# A minibinder for a mycothiol-dependent maleylpyruvate isomerase domain protein

The target, an Actinomycetota protein containing this enzyme's metal-binding domain: MSDVLYHYQRVSEGFGSRLLALKPGQLSLPTPCSDWDVRNLVVHVIDTHWRVASMPEREADPAGDLMSQWSDATAAVQTALADPETSATLVGGMFGERSFASLVDSLLSADTLFHTWDLARATSQGEELDKEAVTRALAYLTPLDEAIRRPGGFGPKIDSAPGADIQTRFLNFGGRAV

The starting 68-residue binder: RRRRRKEELIQQLLSELVIMLILADSSPPFGKGMKKYEKLYEKAKKMKKNPDKYSEEEIEKAIEEVEQ

A model of the two together, with the target as the first chain:
């Protein structure tokens, strides 16, 4: 198993475990993502994985079984990662050219980690993220700090307190107060 | 050649839109830019399905709009 596939599985299992533990009444709870309740947050994460998997015709059904849809979307990403040709396909543009595998291991993983914390916080679940995954995601994002804070992108970060742990630094980079 | 160039431009457009949708979704102000990119993403999907209906110039302009 490639390192990227291994880490994607860990990151997606982290989000999936919080999703699986939801009770029906929790789907309408507010989240740290301003206008999104828990249901909206989950739908957005599922849709992001479909888009990265190059399945643009797929769209999450908010009224359907969210865990089943999450499983389908992550399976599509894993299938793409397991195919050597697809995994090595170059994707690129304004932030430089990178492989599909690199996109998954960087931006998709970062998004999923941020939203795993958002979901956990909103539903009073364990907030500890996979430390190795967080370290990898923050290392990728750090040199892009200025470039990604453009109209329609990231908003302002929160400066981390001296001595903040890696997870706090990651969350603050993505504008979350811990 | 032109077909290869057009296909490369459409793929670039889709890749940049996927990236921008991730960025819009990942951090406050969560989704404020998503409608712009969602609209362009729907257009890019149409371009991929029927590339003959679009010129290279149209695709390049869409890329410029994403990169603004």
């Amino acid at each position: 198993m490639s390192d990227v596939l291994y880490h994607y599985q860990r990151v997606s299992e982290g989000f999936g475990s919080r999703l699986l533990a939801l009770k029906p009444g929790q789907l309408s709870l507010p989240t740290p993502c301003s206008d999104w309740d828990v249901r909206n947050l989950v739908v957005h994460v599922i849709d992001t994985h479909w888009r990265v998997a190059s399945m643009p015709e797929r769209e999450a059904d908010p009224a359907g079984d969210l865990m089943s849809q999450w499983s389908d979307a992550t399976a599509a990403v894993q299938t793409a990662l397991a195919d050597p040709e697809t995994s090595a396909t170059l994707v690129g543009g304004m932030f430089g050219e990178r492989s599909f595998a690199s996109l998954v291991d960087s931006l998709l993983s970062a998004d999923t980690l941020f939203h795993t914390w958002d979901l956990a916080r909103a539903t009073s679940q364990g907030e500890e993220l996979d430390k190795e995954a967080v370290t990898r995601a923050l290392a990728y994002l750090t040199p892009l700090d200025e470039a990604i804070r453009r109209p329609g992108g990231f908003g302002p970060k929160i400066d981390s307190a001296p001595g903040a742990d890696i997870q706090t630094r990651f969350l603050n980079f993505g504008g979350r107060a811990v | 050649r032109r077909r290869r160039r057009k296909e490369e431009l459409i793929q670039q457009l889709l890749s940049e839109l996927v990236i921008m949708l991730i960025l819009a979704d990942s951090s406050p102000p969560f989704g404020k830019g998503m409608k712009k990119y969602e609209k362009l993403y729907e257009k890019a999907k149409k371009m991929k399905k029927n590339p003959d209906k679009y010129s290279e110039e149209e695709i390049e302009k869409a890329i410029e709009e994403v990169e603004q």

The site combines hydrophobic target residues (Met94, Phe95, Leu107, Ile148, Phe154) with polar ones (Thr48, Arg51, Asp111, His115). The binder meets it with helix 1, the following loop and parts of helices 2 and 3. All structures and outcomes here are predictions, with no measured affinities behind them. Each design is built on and compared with the best so far, called the parent.

## Helix 1 and the flanking contacts

How does L23Q/S26M/E67Q compare with the starting binder?

Result: It ranks about the same and is not adopted. Gln23 keeps target Ile148 but loses Phe95 and Phe154. Met26 trades a hydrogen bond to target Asp111 for wider packing, including Leu107 and Phe114, which may compensate.

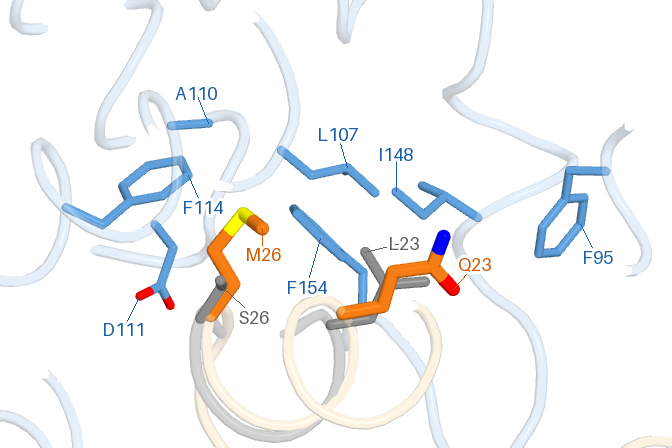
S26M and L23Q (old side chains gray, new orange) near target Phe95, Asp111 and Phe154 (blue). Only one of the repeated predictions is pictured each time, with dashes for its possible hydrogen bonds; the text follows the consensus of the predictions, so the two can differ.

What does M20L/P29I/K45R do?

Result: It is predicted to be tolerated, and the parent stays. Leu20 covers target Met94 as methionine does, and position 29 remains peripheral. In helix 2, Arg45 adds a salt bridge to target Glu59, with no net benefit.

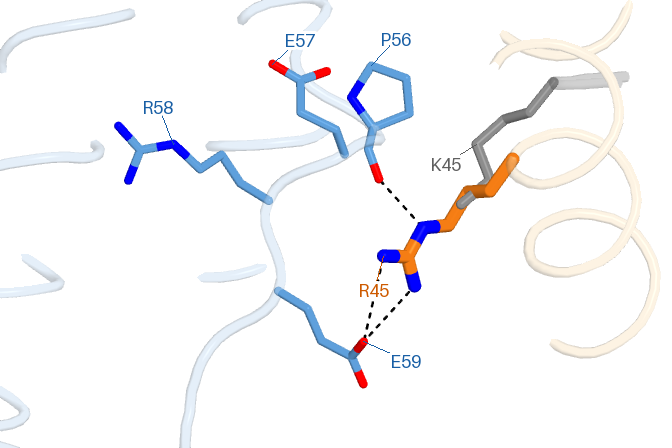
K45R beside target Pro56 and Glu59.

How does S26R/K45E/E67L fare?

Result: It ranks far lower. Arg26 loses serine's hydrogen bond to target Asp111 and its packing on Phe154, forming no salt bridge in return. Glu45 and Leu67 lose hydrogen bonds to target Pro56 and Arg150, respectively, so the cause may be shared.

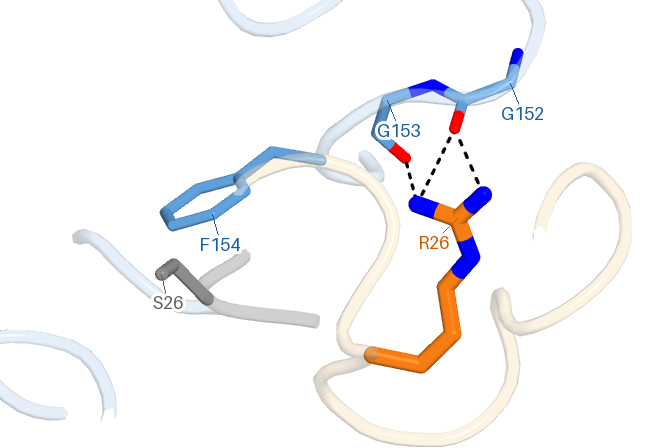
S26R near target Gly153 and Phe154, with the old binder laid onto the new pose.

What follows from L23F/M34F/E38I?

Result: The design ranks level with the parent, which stays. Phe23 keeps leucine's hydrophobic partners and adds target Leu107, suggesting room for a ring. Phe34 still rests on target His44, and position 38 only grazes Arg51.

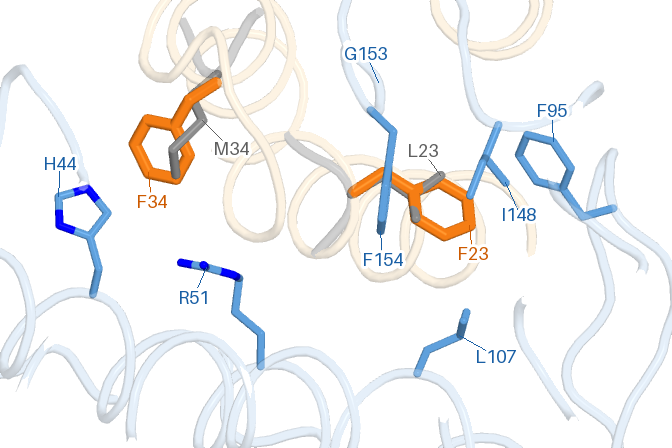
L23F and M34F with target His44, Phe95, Leu107 and Phe154.

Where does I19L/A24H/Y41P rank?

Result: Far below the parent. Leu19 loses target Leu107, while His24 gains contact with Gly152. Pro41 gives up tyrosine's packing on target Arg51 and Pro56, and proline may also distort helix 2.

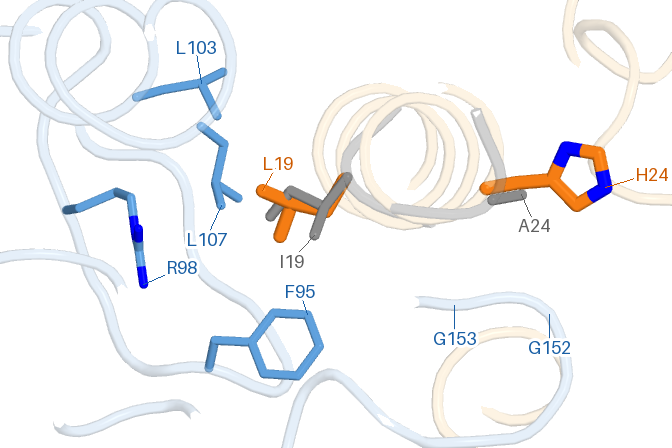
I19L and A24H near target Phe95, Leu107 and Gly152.

What is the effect of K45E/E67Q/Q68M?

Result: The ranking is essentially unchanged, and the parent stays. At the binder's C-terminus, Gln67 preserves contacts with target Met94 and Arg150, while Met68 loses a backbone hydrogen bond to Arg150. Glu45 is tolerated here, so it probably does not explain the earlier S26R/K45E/E67L result.

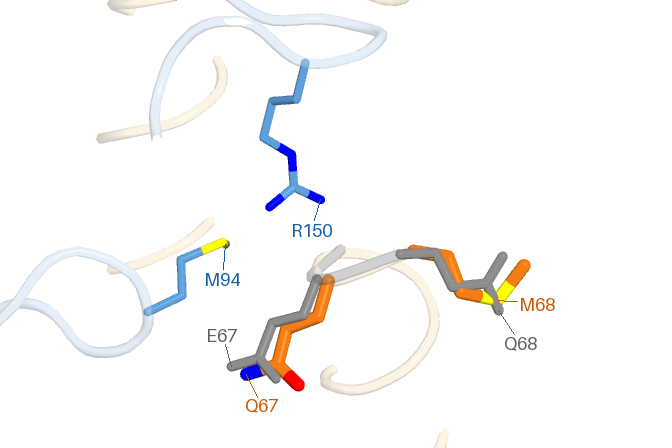
E67Q and Q68M beside target Met94 and Arg150.

## Around target Asp111 and Arg51

How does D25A/S26D/Y41K perform?

Result: It underperforms in silico. Asp26 replaces a hydrogen bond to target Asp111 with a nearby negative charge, a likely source of repulsion. Ala25 also loses the bond to target Thr48, and Lys41 loses the packing on Arg51 and Pro56.

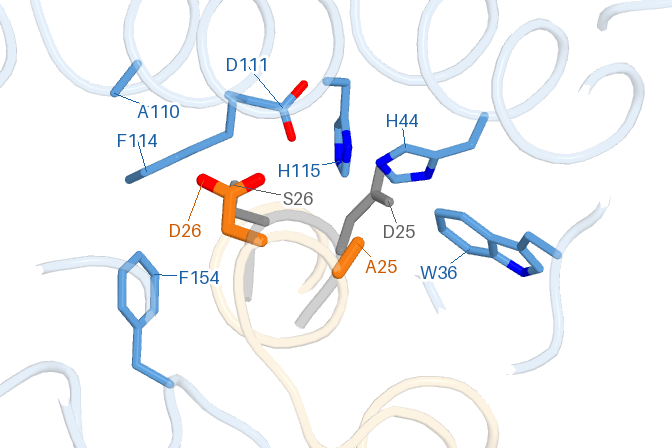
S26D and D25A near target Trp36, Asp111 and His115.

What happens with E16G/I22K/K45R?

Result: It is predicted to be severely damaging, with no reliable binding pose to inspect. In the parent, Ile22 lies against target Thr48, Leu107 and Asp111, where lysine may be costly to bury. Gly16 could also weaken helix 1. Arg45 has already been tolerated.

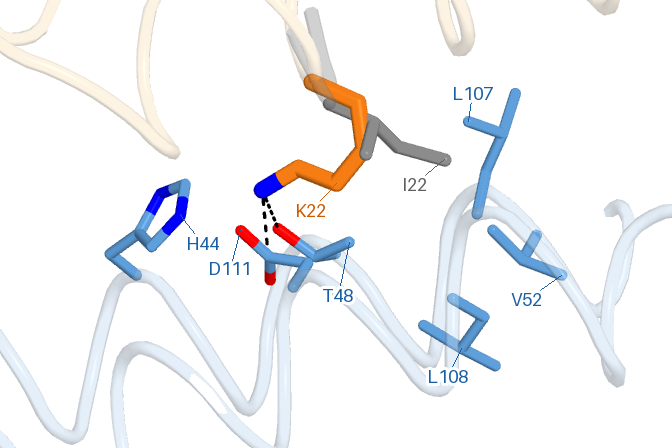
I22K with target Thr48, Leu107 and Asp111.

How does A24S/Y41K/E67D compare?

Result: It ranks lower. Lys41 puts a positive charge near target Arg51 in place of an aromatic ring, plausibly an unfavorable exchange. Ser24 stays marginal, and the shorter Asp67 no longer packs on target Met94.

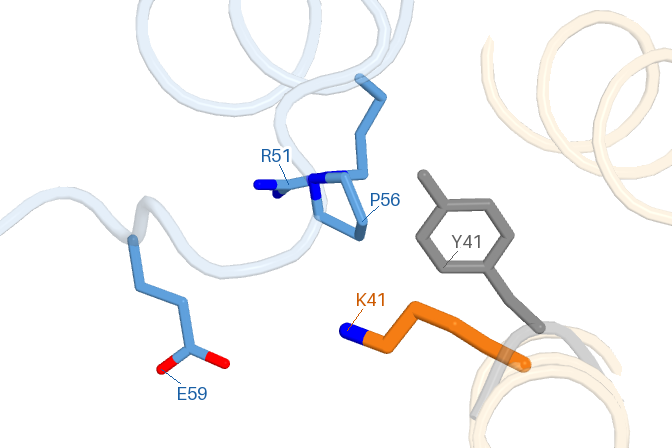
Y41K near target Arg51, Pro56 and Glu59.

What comes of S15A/L23I/Q68N?

Result: It is predicted to be tolerated but is not adopted. Ile23 retains the hydrophobic contacts and adds target Gly153. Ala15, like serine, only brushes target Val91, and Asn68 loses the backbone bond to Arg150.

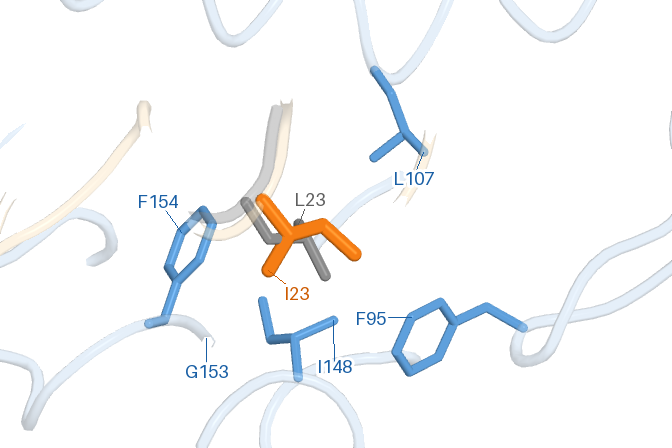
L23I among target Phe95, Ile148, Gly153 and Phe154.

Where does V18L/D25E/G31M place?

Result: Below the parent. Glu25 loses the bond to target Thr48 and, despite an extra one to His115, holds its charge near Asp111. Leu18 keeps valine's partners. Met31 reaches target Trp36, but the binder loop loses bonds to Gly155 and Gly174.

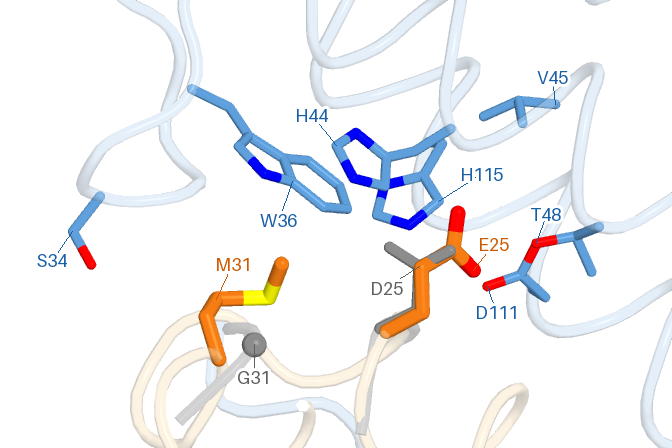
D25E and G31M near target Trp36, Thr48, Asp111 and His115.

How does V18T/L23I/F30L fare?

Result: It ranks higher and becomes the parent. Thr18 keeps target Arg51 and Val52, Ile23 again adds Gly153, and Leu30 keeps Cys33 and Trp36 while losing Arg176. Since L23I appeared earlier without benefit, the other changes or the combination may matter. The contacts offer no clear explanation.

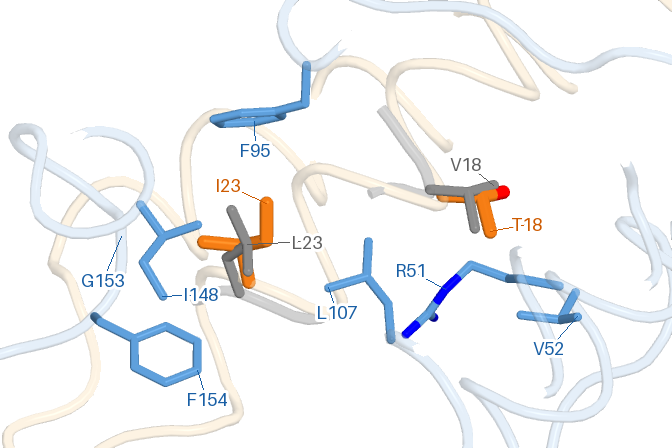
L23I and V18T with target Arg51, Val52, Phe95 and Phe154.

What does S15K/D25G/E38L do to this parent?

Result: It outperforms it in silico, and all three changes carry forward. Gly25 gives up contacts with target Trp36 and Thr48 but keeps the backbone bond to His115 and removes a negative charge near Asp111. That relief may help, as may Lys15's new packing on target Val91. Position 38 remains marginal.

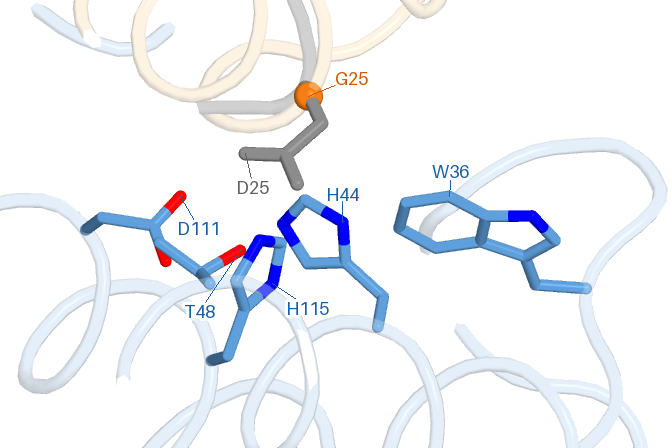
D25G near target Trp36, Thr48, Asp111 and His115.

## The binder loop and neighboring helices

How does S27P/Y37L/K45T rank?

Result: Lower than the parent. Pro27 loses serine's hydrogen bonds to the backbone of target Gly155 and Gly174, consistent with proline having no donor. Leu37 loses tyrosine's bond to target Arg150, while Thr45 still packs on Pro56.

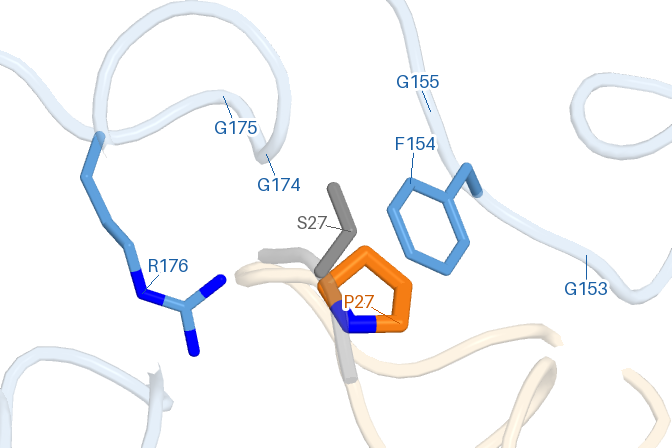
S27P beside target Phe154, Gly155 and Gly174.

What is the outcome of T18I/G25D/K48Y?

Result: It is predicted to be damaging. Asp25 regains target Trp36 and Thr48 but again sits near Asp111, supporting the idea of repulsion. Ile18 keeps threonine's partners and Tyr48 loses target Pro56, so position 25 is not isolated as the cause.

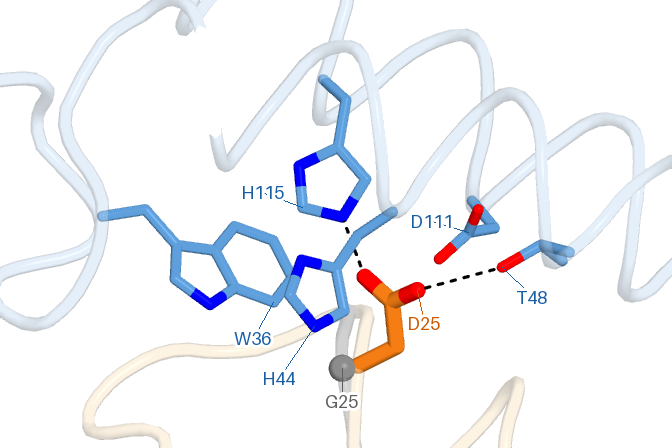
G25D near target Trp36, Thr48, Asp111 and His115.

How does L14F/L21I/M34L compare?

Result: It ranks about equally, and the parent stays. Phe14 and Ile21 retain target Pro56 and Arg51, respectively, while Leu34 picks up Trp36. These positions appear to accept some variation in hydrophobic shape.

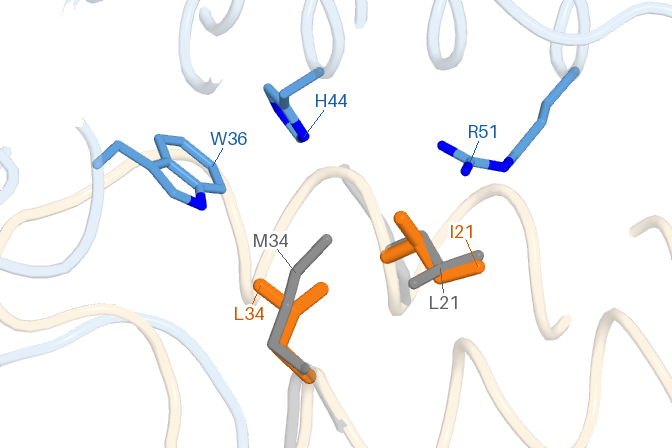
L21I and M34L with target Trp36, His44 and Arg51.

What follows from R1S/P29E/K43L?

Result: The ranking barely moves, so the parent is kept. Binder positions 1 and 43 make no lasting target contact, and Glu29 only grazes target Ser34. Binder Ser27 shifts its hydrogen bonding to the backbone of target Phe154, suggesting an adaptable loop.

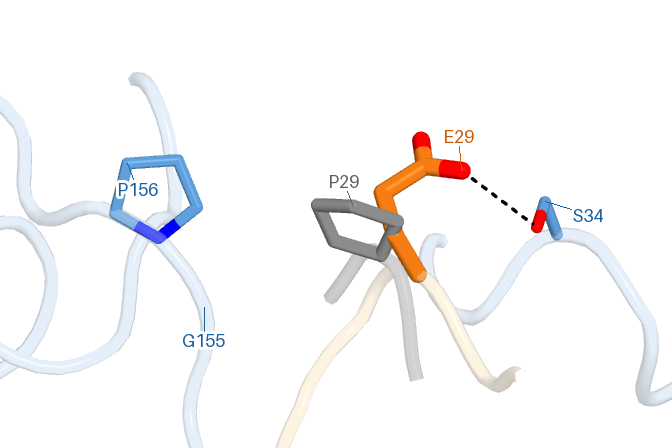
P29E near target Ser34, Gly155 and Pro156.

## The whole interface

The best design carries S15K/V18T/L23I/D25G/F30L/E38L, ranks above the start and has a confidently predicted interface.

Its sequence: RRRRRKEELIQQLLKELTIMLIIAGSSPPLGKGMKKYLKLYEKAKKMKKNPDKYSEEEIEKAIEEVEQ

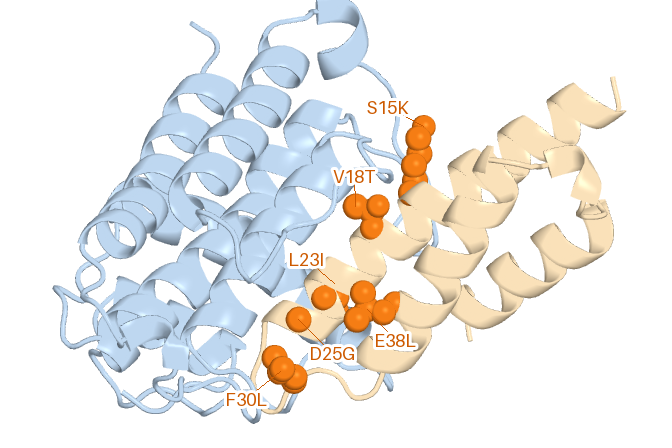
The final complex, with the target pale blue, the binder pale orange and changed side chains as orange spheres.

Because changes come in groups, preferences at single positions are inferences. The predictions favor a hydrophobic face on binder helix 1: Ile19 and Met20 on target Phe95 and Met94, Ile22 on Leu107, and Ile23 among Phe95, Ile148 and Phe154. Position 23 is permissive, accepting leucine, phenylalanine and even glutamine. Compact Thr18 fits against target Arg51 and Val52, and Leu30 covers Cys33 and Trp36.

Near target Asp111 and His115, they favor uncharged binder residues: glycine at 25 and serine at 26, where methionine is also tolerated. They also favor keeping Ser27 to bond with the target backbone, Tyr37 to bond with Arg150, and Tyr41 over Arg51 and Pro56.

On the same predictions, avoid acids at binder position 25, aspartate or arginine at 26, lysine at 22 or 41, and proline at 27 or 41.